Fitting an antibody to the helices of a phosphotransferase

How does an antibody hold a surface where greasy side chains lie among charged ones? Covering nonpolar groups is generally favorable, but covering a charge strips away its water, a cost that needs a polar partner to repay. This site on a Desulfovibrionaceae phosphotransferase mixes tyrosines and a leucine with several acids and an arginine, across helices and their adjoining loops.

The target sequence: MATLDEKIAELNRKYAAALGGRVAEIEAHLKAYESGGTANDLEKLYKAAHAVAGSARTFGLPEVTLKAKELELAARDYSDTKILHEKLSALKDCISS

The starting antibody Fv: VH: EVQLVQSGAEVKKPGSSVKVSCKASGGTSRRYFISWVRQAPGQGLEWMGVIYPLNGRLNYAQKFQGRVTITADESTSTAYMELSSLRSEDTAVYYCARLDIRFSGGGGSGYWGQGTLVTVSS VL: NFMLTQPHSVSESPGKTVTISCTRSSGKMKLKNAQWYQQRPGSAPTTVIYDSSKRPSGVPDRFSGSIDSSSNSASLTISGLKTEDEADYYCQSIYYARLLMVFGGGTKLTVL

Folding the sequences together gives this model.
């Protein structure tokens, strides 16, 4: 039978494996925002980044938490798309390492 | 509930500059755009540029790039538009327009200043 | 970037209904991204529709707005036309990613 520590470790691995998909969703929202140019697409990006920042903190991933929060705040503030891309790239880099 | 009050009418000579102010009162949101829009006699609305005062992000219409400067002072709730190298065809009423923005929807409601007549003549 | 095209003028009799179109030239007109302004002669514009279909406080419910995805357009509909509705009407949309405010050319509404 798996111990509590073994169950927690399994949850952490599943979360890390899912992070790539969550960041891909954020990237899709940014592309939709750029192509359609609506506040709704930016709001979806904001909410998705907020969700990653919250869950990454819970799973003890401080660099992912920081980069997701930076992207979240840039979206909240209607930053230029160059800045949004820079923050997304930084988030992508930290989940790939 | 948001009111936009602009500076008074101006008469300018060709080649000079004009700076129009737009002071907001009321409203509680800091999330809004300020656009500057002009209207020559008998003509439609012509967008000049926009600023997001919260972070200073701005964009100018290509026609005015190089001649227009839009700024904002959030501490006084005032936006400014300066147009340089004035010509007679710049004679128009200049409006500021505020668009409150929200994540739960599109652009939100808009408010307009009373307009500032700028006359360019020799 | 895109343009918004409106008819130059429309006219209709008091009590009737008029619809003013605003067609986007490229890219999709999104559901909450159209504003409508009324401008009477000698006056500043005022907002009559925002978020494509919502009315500010004080605007009569005979003003309504909608999006038609098949024609890629926004519409302003004024029912029960009154003579005080005679004005110029402008549509406006925002390309948020580029911070670009796009205005239609305006429509003169005459109430005969």
């Amino acid at each position: 039978m798996a111990t509590l520590d073994e169950k927690i470790a399994e949850l952490n691995r599943k979360y890390a494996a899912a992070l790539g998909g969550r960041v891909a969703e954020i990237e899709a929202h940014l592309k939709a925002y750029e192509s359609g140019g609506t506040a709704n697409d930016l709001e979806k990006l904001y909410k998705a980044a907020h969700a990653v920042a919250g869950s990454a903190r819970t799973f003890g991933l401080p660099e992912v938490t920081l980069k997701a929060k930076e992207l979240e705040l840039a979206a909240r503030d209607y930053s230029d798309t160059k800045i949004l891309h820079e923050k997304l790239s930084a988030l992508k880099d930290c989940i790939s390492s | 509930e948001v009111q936009l009050v602009q500076s008074g009418a101006e008469v300018k000579k060709p080649g000079s500059s004009v700076k129009v102010s737009c002071k907001a009162s009321g409203g509680t949101s800091r999330r809004y755009f300020i656009s500057w829009v002009r209207q020559a006699p008998g003509q439609g609305l012509e967008w000049m540029g926009v600023i997001y005062p919260l972070n200073g992000r701005l964009n100018y219409a290509q026609k005015f790039q190089g001649r227009v400067t839009i700024t904002a002072d959030e501490s006084t709730s005032t936006a400014y538009m300066e147009l340089s190298s004035l010509r007679s065809e710049d004679t128009a009423v200049y409006y500021c327009a505020r668009l409150d923005i929200r994540f739960s929807g599109g652009g939100g409601s808009g408010y307009w200043g009373q307009g500032t007549l700028v006359t360019v003549s020799s | 970037n895109f343009m918004l095209t409106q008819p130059h003028s429309v006219s209709e009799s008091p009590g009737k209904t008029v619809t003013i179109s605003c067609t986007r030239s490229s890219g999709k007109m999104k559901l909450k991204n159209a504003q409508w302004y009324q401008q009477r002669p000698g006056s500043a514009p005022t907002t009559v529709i925002y978020d494509s279909s919502k009315r500010p406080s004080g605007v009569p419910d005979r003003f309504s707005g909608s999006i038609d995805s098949s024609s890629n357009s926004a519409s302003l509909t004024i029912s029960g036309l009154k003579t005080e509705d005679e004005a110029d009407y402008y549509c406006q949309s925002i390309y948020y990613a580029r911070l670009l405010m796009v205005f239609g050319g305006g429509t003169k509404l005459t109430v005969l």

All structures and outcomes are computed rather than measured, with rankings reflecting how a structure prediction model judges each interface. H: and L: mark the antibody's heavy and light chains, numbered sequentially, and unprefixed residues belong to the target. Each mutant is built on the best version so far, the working design, and compared with it.

The first mutant puts glutamine in place of L:Lys30 and ranks about the same. Either side chain rests against Thr38, so that contact seems not to need a positive charge. Lysine stays.

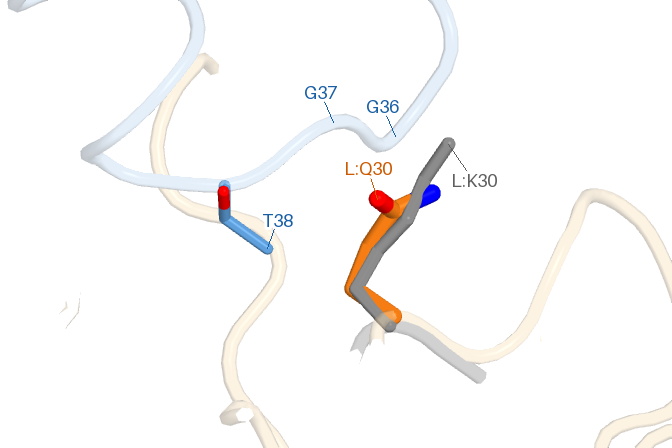
Glutamine in place of L:Lys30 near Thr38, with the old side chain gray, the new one orange and target residues blue. Each close-up shows one of several predicted models, with close polar atoms joined by dashes; the text goes by what most predictions agree on, which may be fewer bonds.

With tyrosine in place of H:Arg57 and lysine in place of H:Phe103, the design ranks far lower. In the working design, the arginine pairs with Asp80 and hydrogen-bonds to the Tyr78 backbone, while the phenylalanine nestles among Leu42, Glu43, Tyr46, Ala75, Arg76 and Tyr78. Removing a salt bridge and pushing a charge into that patch could both hurt, but the mutant cannot be placed reliably enough to tell.

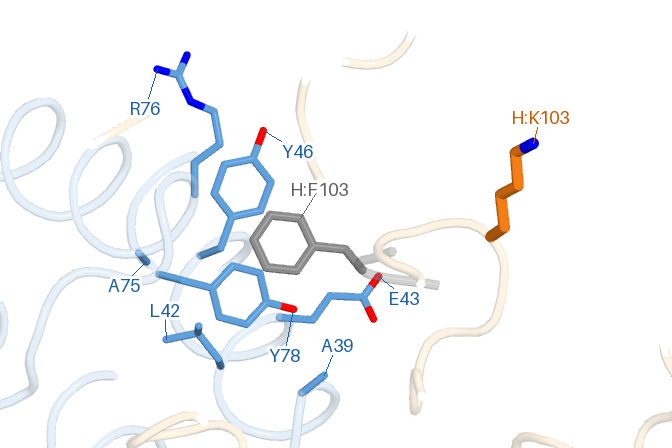
Lysine in place of H:Phe103, overlaid on the working design's pose near Leu42, Tyr46 and Tyr78.

Valine in place of H:Ile101, together with proline in place of L:Lys32, ranks far higher. Valine lies against Tyr78 as isoleucine did, and proline grazes Gly36 and Thr38, where lysine had no lasting contact. Elsewhere, H:Arg31 and L:Tyr95 lose hydrogen bonds to the target backbone, so the contacts do not explain the gain. Proline may stiffen its loop, though neither swap is tested alone. Both enter the working design.

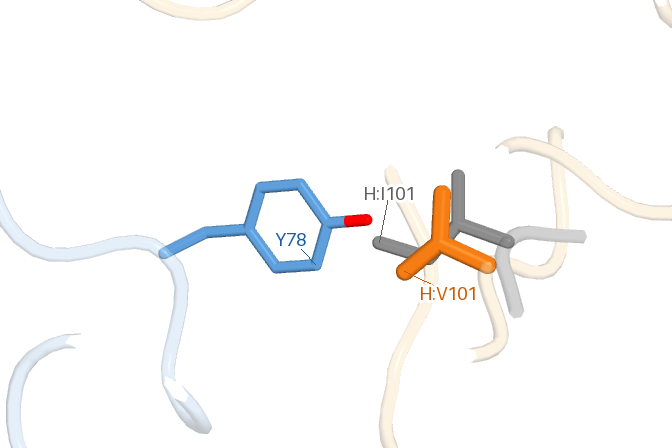
Valine in place of H:Ile101, beside Tyr78.

Next come glutamate in place of H:Asn55 and glycine in place of H:Phe103, and the mutant ranks far lower. Its position on the target is uncertain. Plausibly, glycine empties the space the ring filled, while glutamate brings a negative charge toward Asp77, whose backbone the asparagine hydrogen-bonded.

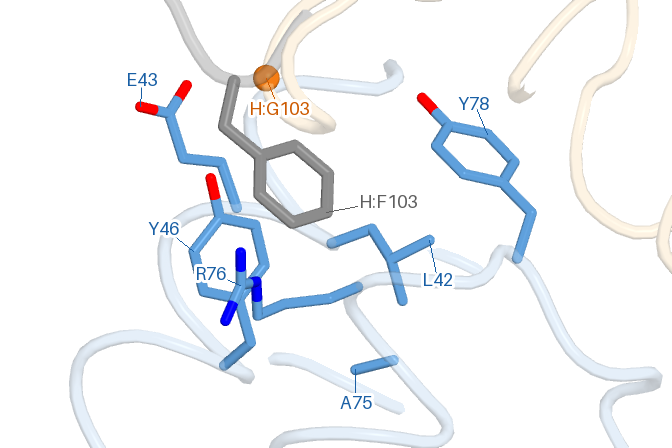
Glycine in place of H:Phe103, with Leu42, Tyr46 and Tyr78.

A mutant carrying isoleucine in place of H:Tyr52 and lysine in place of H:Arg57 ranks far lower. Tyrosine covered Asp77 and Tyr78, whereas isoleucine only brushes Tyr78. Lysine keeps the Asp80 salt bridge but gives up arginine's contact with Ser79 and its hydrogen bond to the Tyr78 backbone. H:Arg31 also loses its bridge to Asp77. Preserving charge and greasiness is apparently not enough when the shapes change.

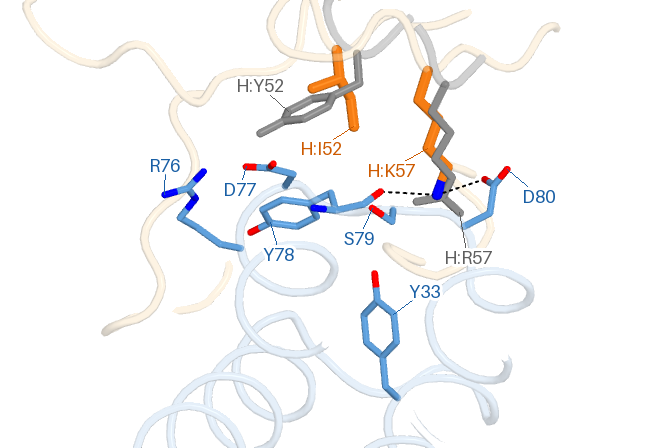
Isoleucine in place of H:Tyr52 and lysine in place of H:Arg57, along Asp77 to Asp80.

Putting tryptophan in place of H:Phe103 and serine in place of H:Gly106 ranks lower. The larger ring keeps phenylalanine's current partners and adds Ala75, while serine, like glycine, just skims Ala39. H:Arg31 even regains its hydrogen bond to the Arg76 backbone. The contacts offer no clear cause, though crowding or a less flexible loop could contribute.

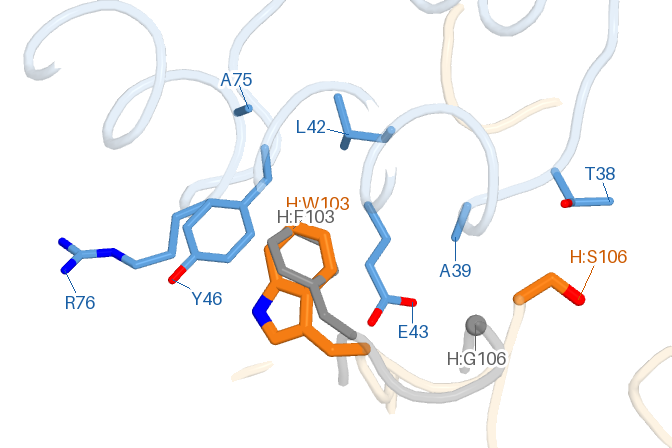
Tryptophan in place of H:Phe103 and serine in place of H:Gly106, near Ala39, Leu42 and Tyr46.

On its own, lysine in place of H:Phe33 ranks far lower. Phenylalanine leans on Tyr78, and lysine finds no stable partner. This single swap suggests that the target's tyrosine needs a nonpolar neighbor here, a role that a flexible, charged chain fills poorly.

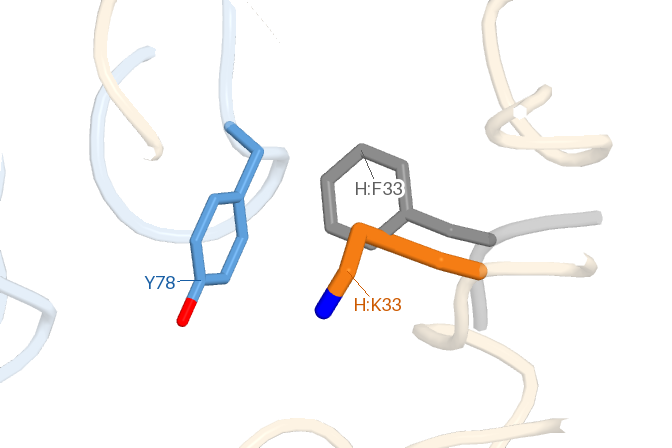
Lysine in place of H:Phe33, beside Tyr78.

With phenylalanine in place of H:Tyr52 and aspartate in place of L:Ser52, the design ranks higher. The ring, now without its hydroxyl, stays on Asp77 but loses contact with Tyr78. The light-chain position has no steady target contact before or after. Nothing in these contacts accounts for the rise, and both swaps carry forward.

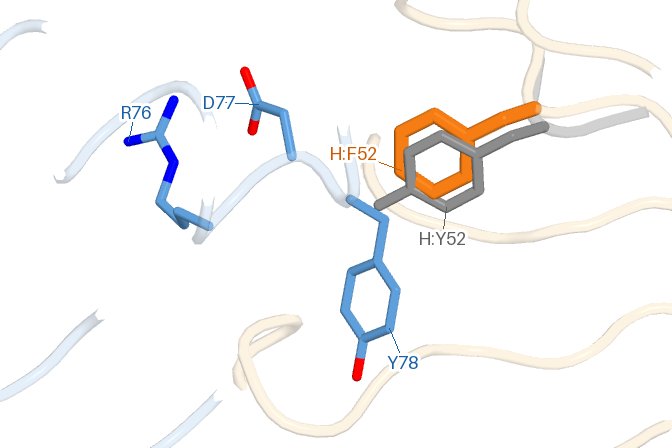
Phenylalanine in place of H:Tyr52, near Asp77 and Tyr78.

Asparagine in place of H:Arg31 and threonine in place of H:Arg102 leave the ranking essentially unchanged. H:Arg31 lies against Arg76, bringing two positive charges close, and asparagine trades this for a hydrogen bond to that residue's backbone. Neither side chain at H:102 engages the target consistently. The chemistry looks tidier, but the swaps are not kept.

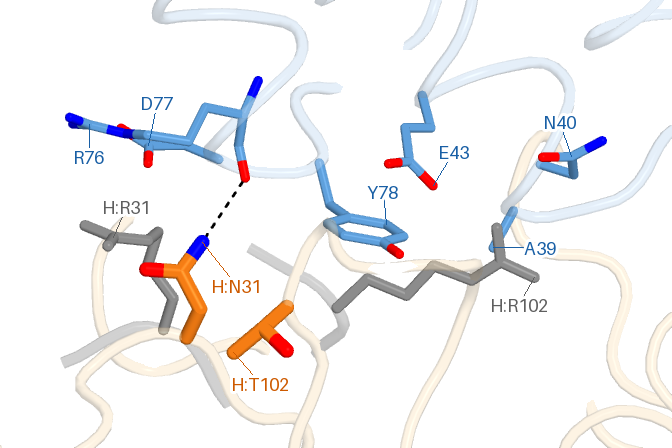
Asparagine in place of H:Arg31 and threonine in place of H:Arg102, with Glu43, Arg76 and Asp77.

Leucine in place of H:Arg31 ranks level with the working design. It touches Arg76 without the charge repulsion, while H:Leu54 slips off Asp77. These effects may cancel, or the position may simply be tolerant. Arginine stays.

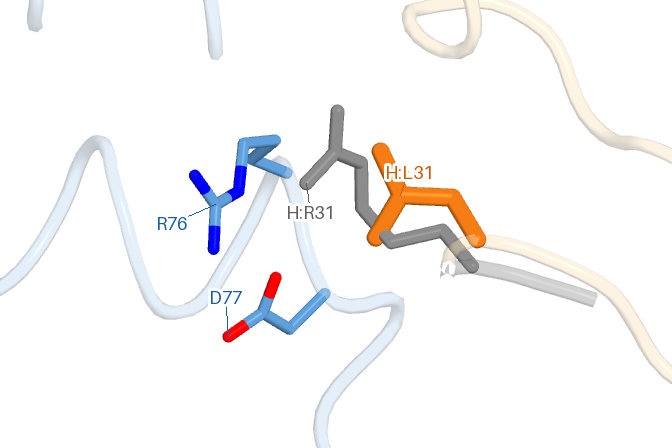
Leucine in place of H:Arg31, near Arg76 and Asp77.

When leucine in place of H:Arg31 comes with lysine in place of H:Asn55, the mutant ranks far lower. Lysine forms a salt bridge with Asp77, but the hydrogen bond to that residue's backbone disappears, as do the bridge from H:Arg57 to Asp80 and the contact between H:31 and Arg76. Since leucine alone was neutral, lysine is the likely cause, perhaps because its length and charge unsettle the nearby H:Arg57.

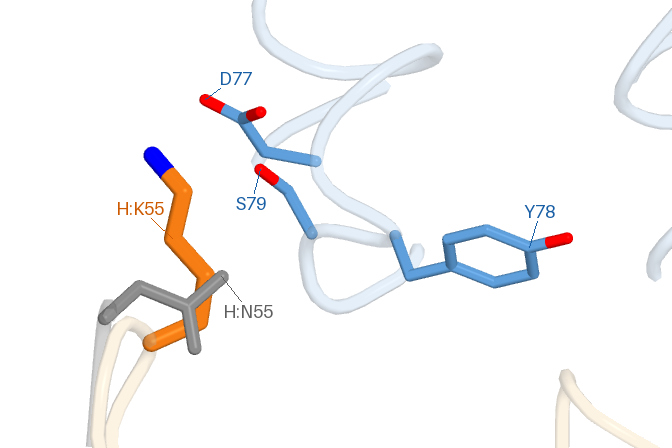
Lysine in place of H:Asn55, beside Asp77, Tyr78 and Ser79.

Leucine in place of both H:Asn55 and L:Asn33 ranks far lower. The heavy-chain leucine touches Asp77 and Ser79, and the light-chain one touches Thr38. Although close to asparagine in size, their side chains cannot make its hydrogen bonds to the backbones of Asp77 and Ala39. The H:Arg57 bridge to Asp80 also goes, so lost polar contacts are a reasonable explanation.

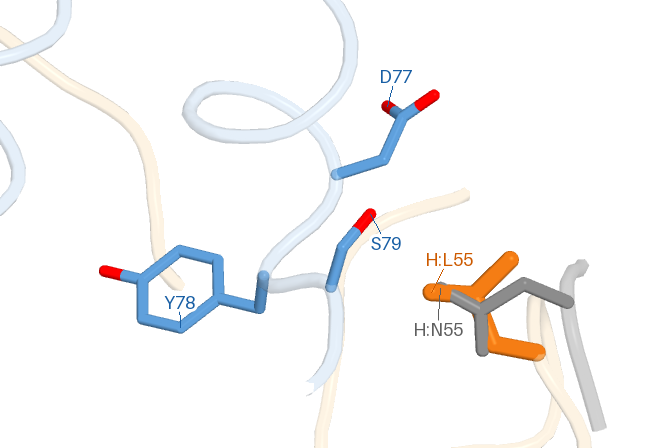
Leucine in place of H:Asn55, beside Asp77, Tyr78 and Ser79.

Leucine in place of L:Met29 and threonine in place of L:Tyr95 make little difference to the ranking. A glancing contact at L:29 moves from Gly36 to Ser35, and threonine skims Gly36 as tyrosine did. Both sit at the rim of the interface, and neither is kept.

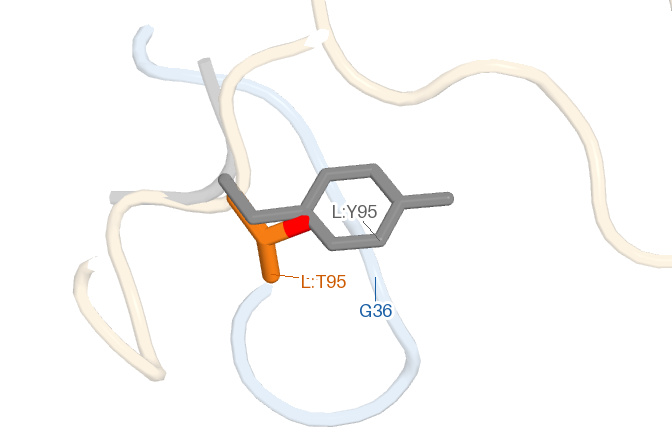
Threonine in place of L:Tyr95, near Gly36.

Combining glutamate in place of H:Phe52 with tyrosine in place of H:Arg57 gives a mutant that ranks far lower. No dependable arrangement of the complex emerges. Charge is a plausible reason, since an acid replaces the ring on Asp77 while Asp80 loses its positive partner.

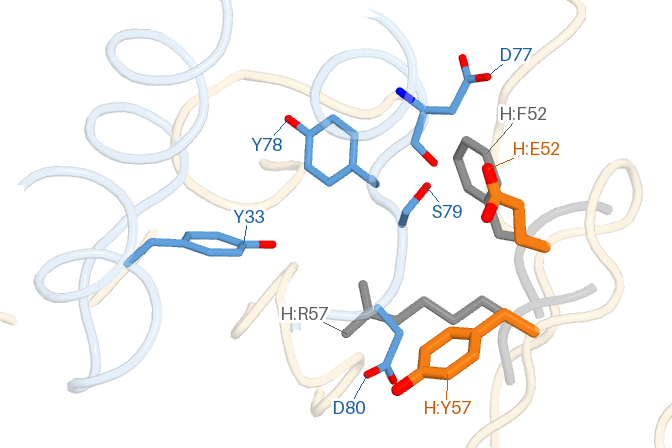
Glutamate in place of H:Phe52 and tyrosine in place of H:Arg57, overlaid on the working design's pose along Asp77 to Asp80.

With leucine in place of H:Phe103 and phenylalanine in place of L:Asn33, the design ranks lower. Leucine reaches the same target residues as the ring it replaces. The new light-chain ring rests on Ala39, without asparagine's hydrogen bond to that backbone or its contact with Thr38. That loss may matter, but it cannot be separated from leucine's smaller bulk.

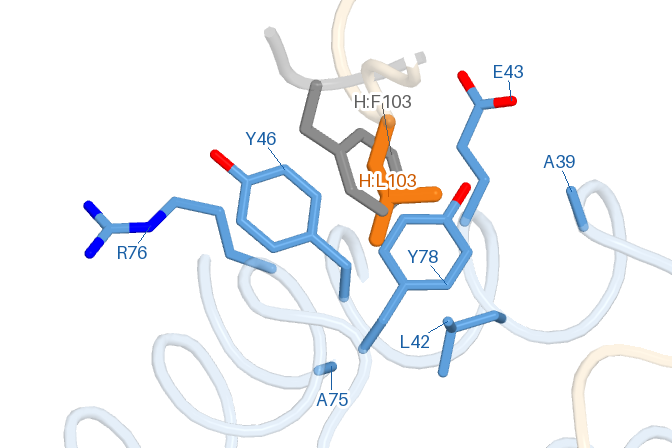
Leucine in place of H:Phe103, among Leu42, Tyr46 and Tyr78.

Asparagine in place of L:Tyr95 ranks higher. Tyrosine only brushed Gly36, and asparagine brushes Gly36 and Gly37. Threonine brought no gain in its earlier pairing, so smaller size alone seems an unlikely reason. An amide may suit the exposed backbone of these glycines, although such faint contacts are thin evidence. The swap joins the working design.

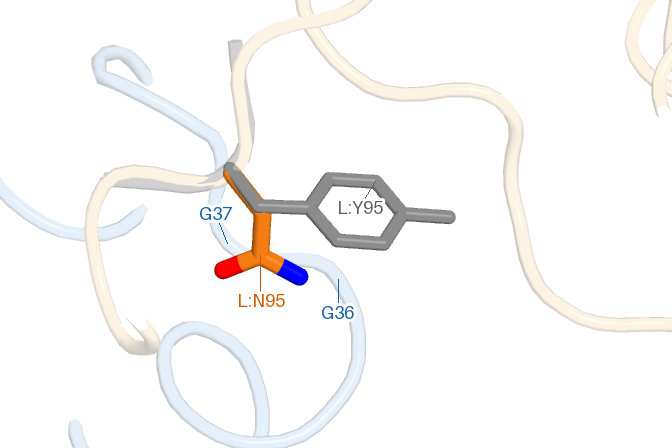
Asparagine in place of L:Tyr95, near Gly36 and Gly37.

A mutant with lysine in place of H:Arg31 and isoleucine in place of H:Phe103 ranks about the same. Lysine reproduces arginine's current contacts, lying against Arg76 and pairing with Asp77. Isoleucine holds Leu42, Glu43, Tyr46 and Arg76 but lets go of Ala75 and Tyr78. A new hydrogen bond from the H:Arg102 backbone to Tyr78 may compensate. A ring thus seems dispensable in this setting, but the working design stays as it is.

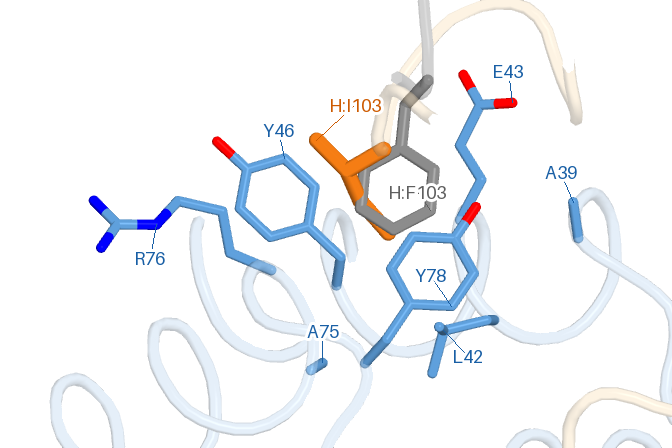
Isoleucine in place of H:Phe103, among Leu42, Tyr46 and Arg76.

The best design overall ranks far higher than the start and carries the new residues H:Phe52, H:Val101, L:Pro32, L:Asp52 and L:Asn95. Its interface is predicted with confidence.

Its sequence: VH: EVQLVQSGAEVKKPGSSVKVSCKASGGTSRRYFISWVRQAPGQGLEWMGVIFPLNGRLNYAQKFQGRVTITADESTSTAYMELSSLRSEDTAVYYCARLDVRFSGGGGSGYWGQGTLVTVSS VL: NFMLTQPHSVSESPGKTVTISCTRSSGKMKLPNAQWYQQRPGSAPTTVIYDDSKRPSGVPDRFSGSIDSSSNSASLTISGLKTEDEADYYCQSINYARLLMVFGGGTKLTVL

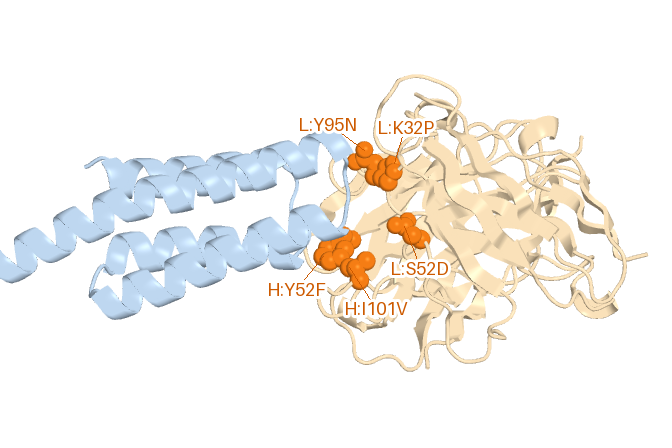
The final complex, with the target pale blue, the antibody pale orange and side chains that differ from the start as orange spheres.

The predictions favor a binder with a nonpolar center. H:Phe33 and H:Val101 flank Tyr78, while H:Phe103 fills the patch around Leu42 and Tyr46, where isoleucine also appears workable. Along Asp77 to Asp80, they favor an uncharged ring at H:52, asparagine at H:55 to bond with the backbone, and arginine at H:57 to reach both backbone and carboxylate.

On the light chain, the preferred design has proline at L:32 and small amides at L:33 and L:95, facing the turn from Gly36 to Thr38. L:Tyr96 and L:Ala97 hold Tyr33 in the model, though no mutant tests them. L:30 and H:31 leave room for variation.

For predicted binding, the things to avoid are a charge or a hole in the nonpolar center, acids facing Asp77, and swaps that sacrifice the backbone hydrogen bonds made by H:Asn55 and H:Arg57, even when a salt bridge is kept or gained.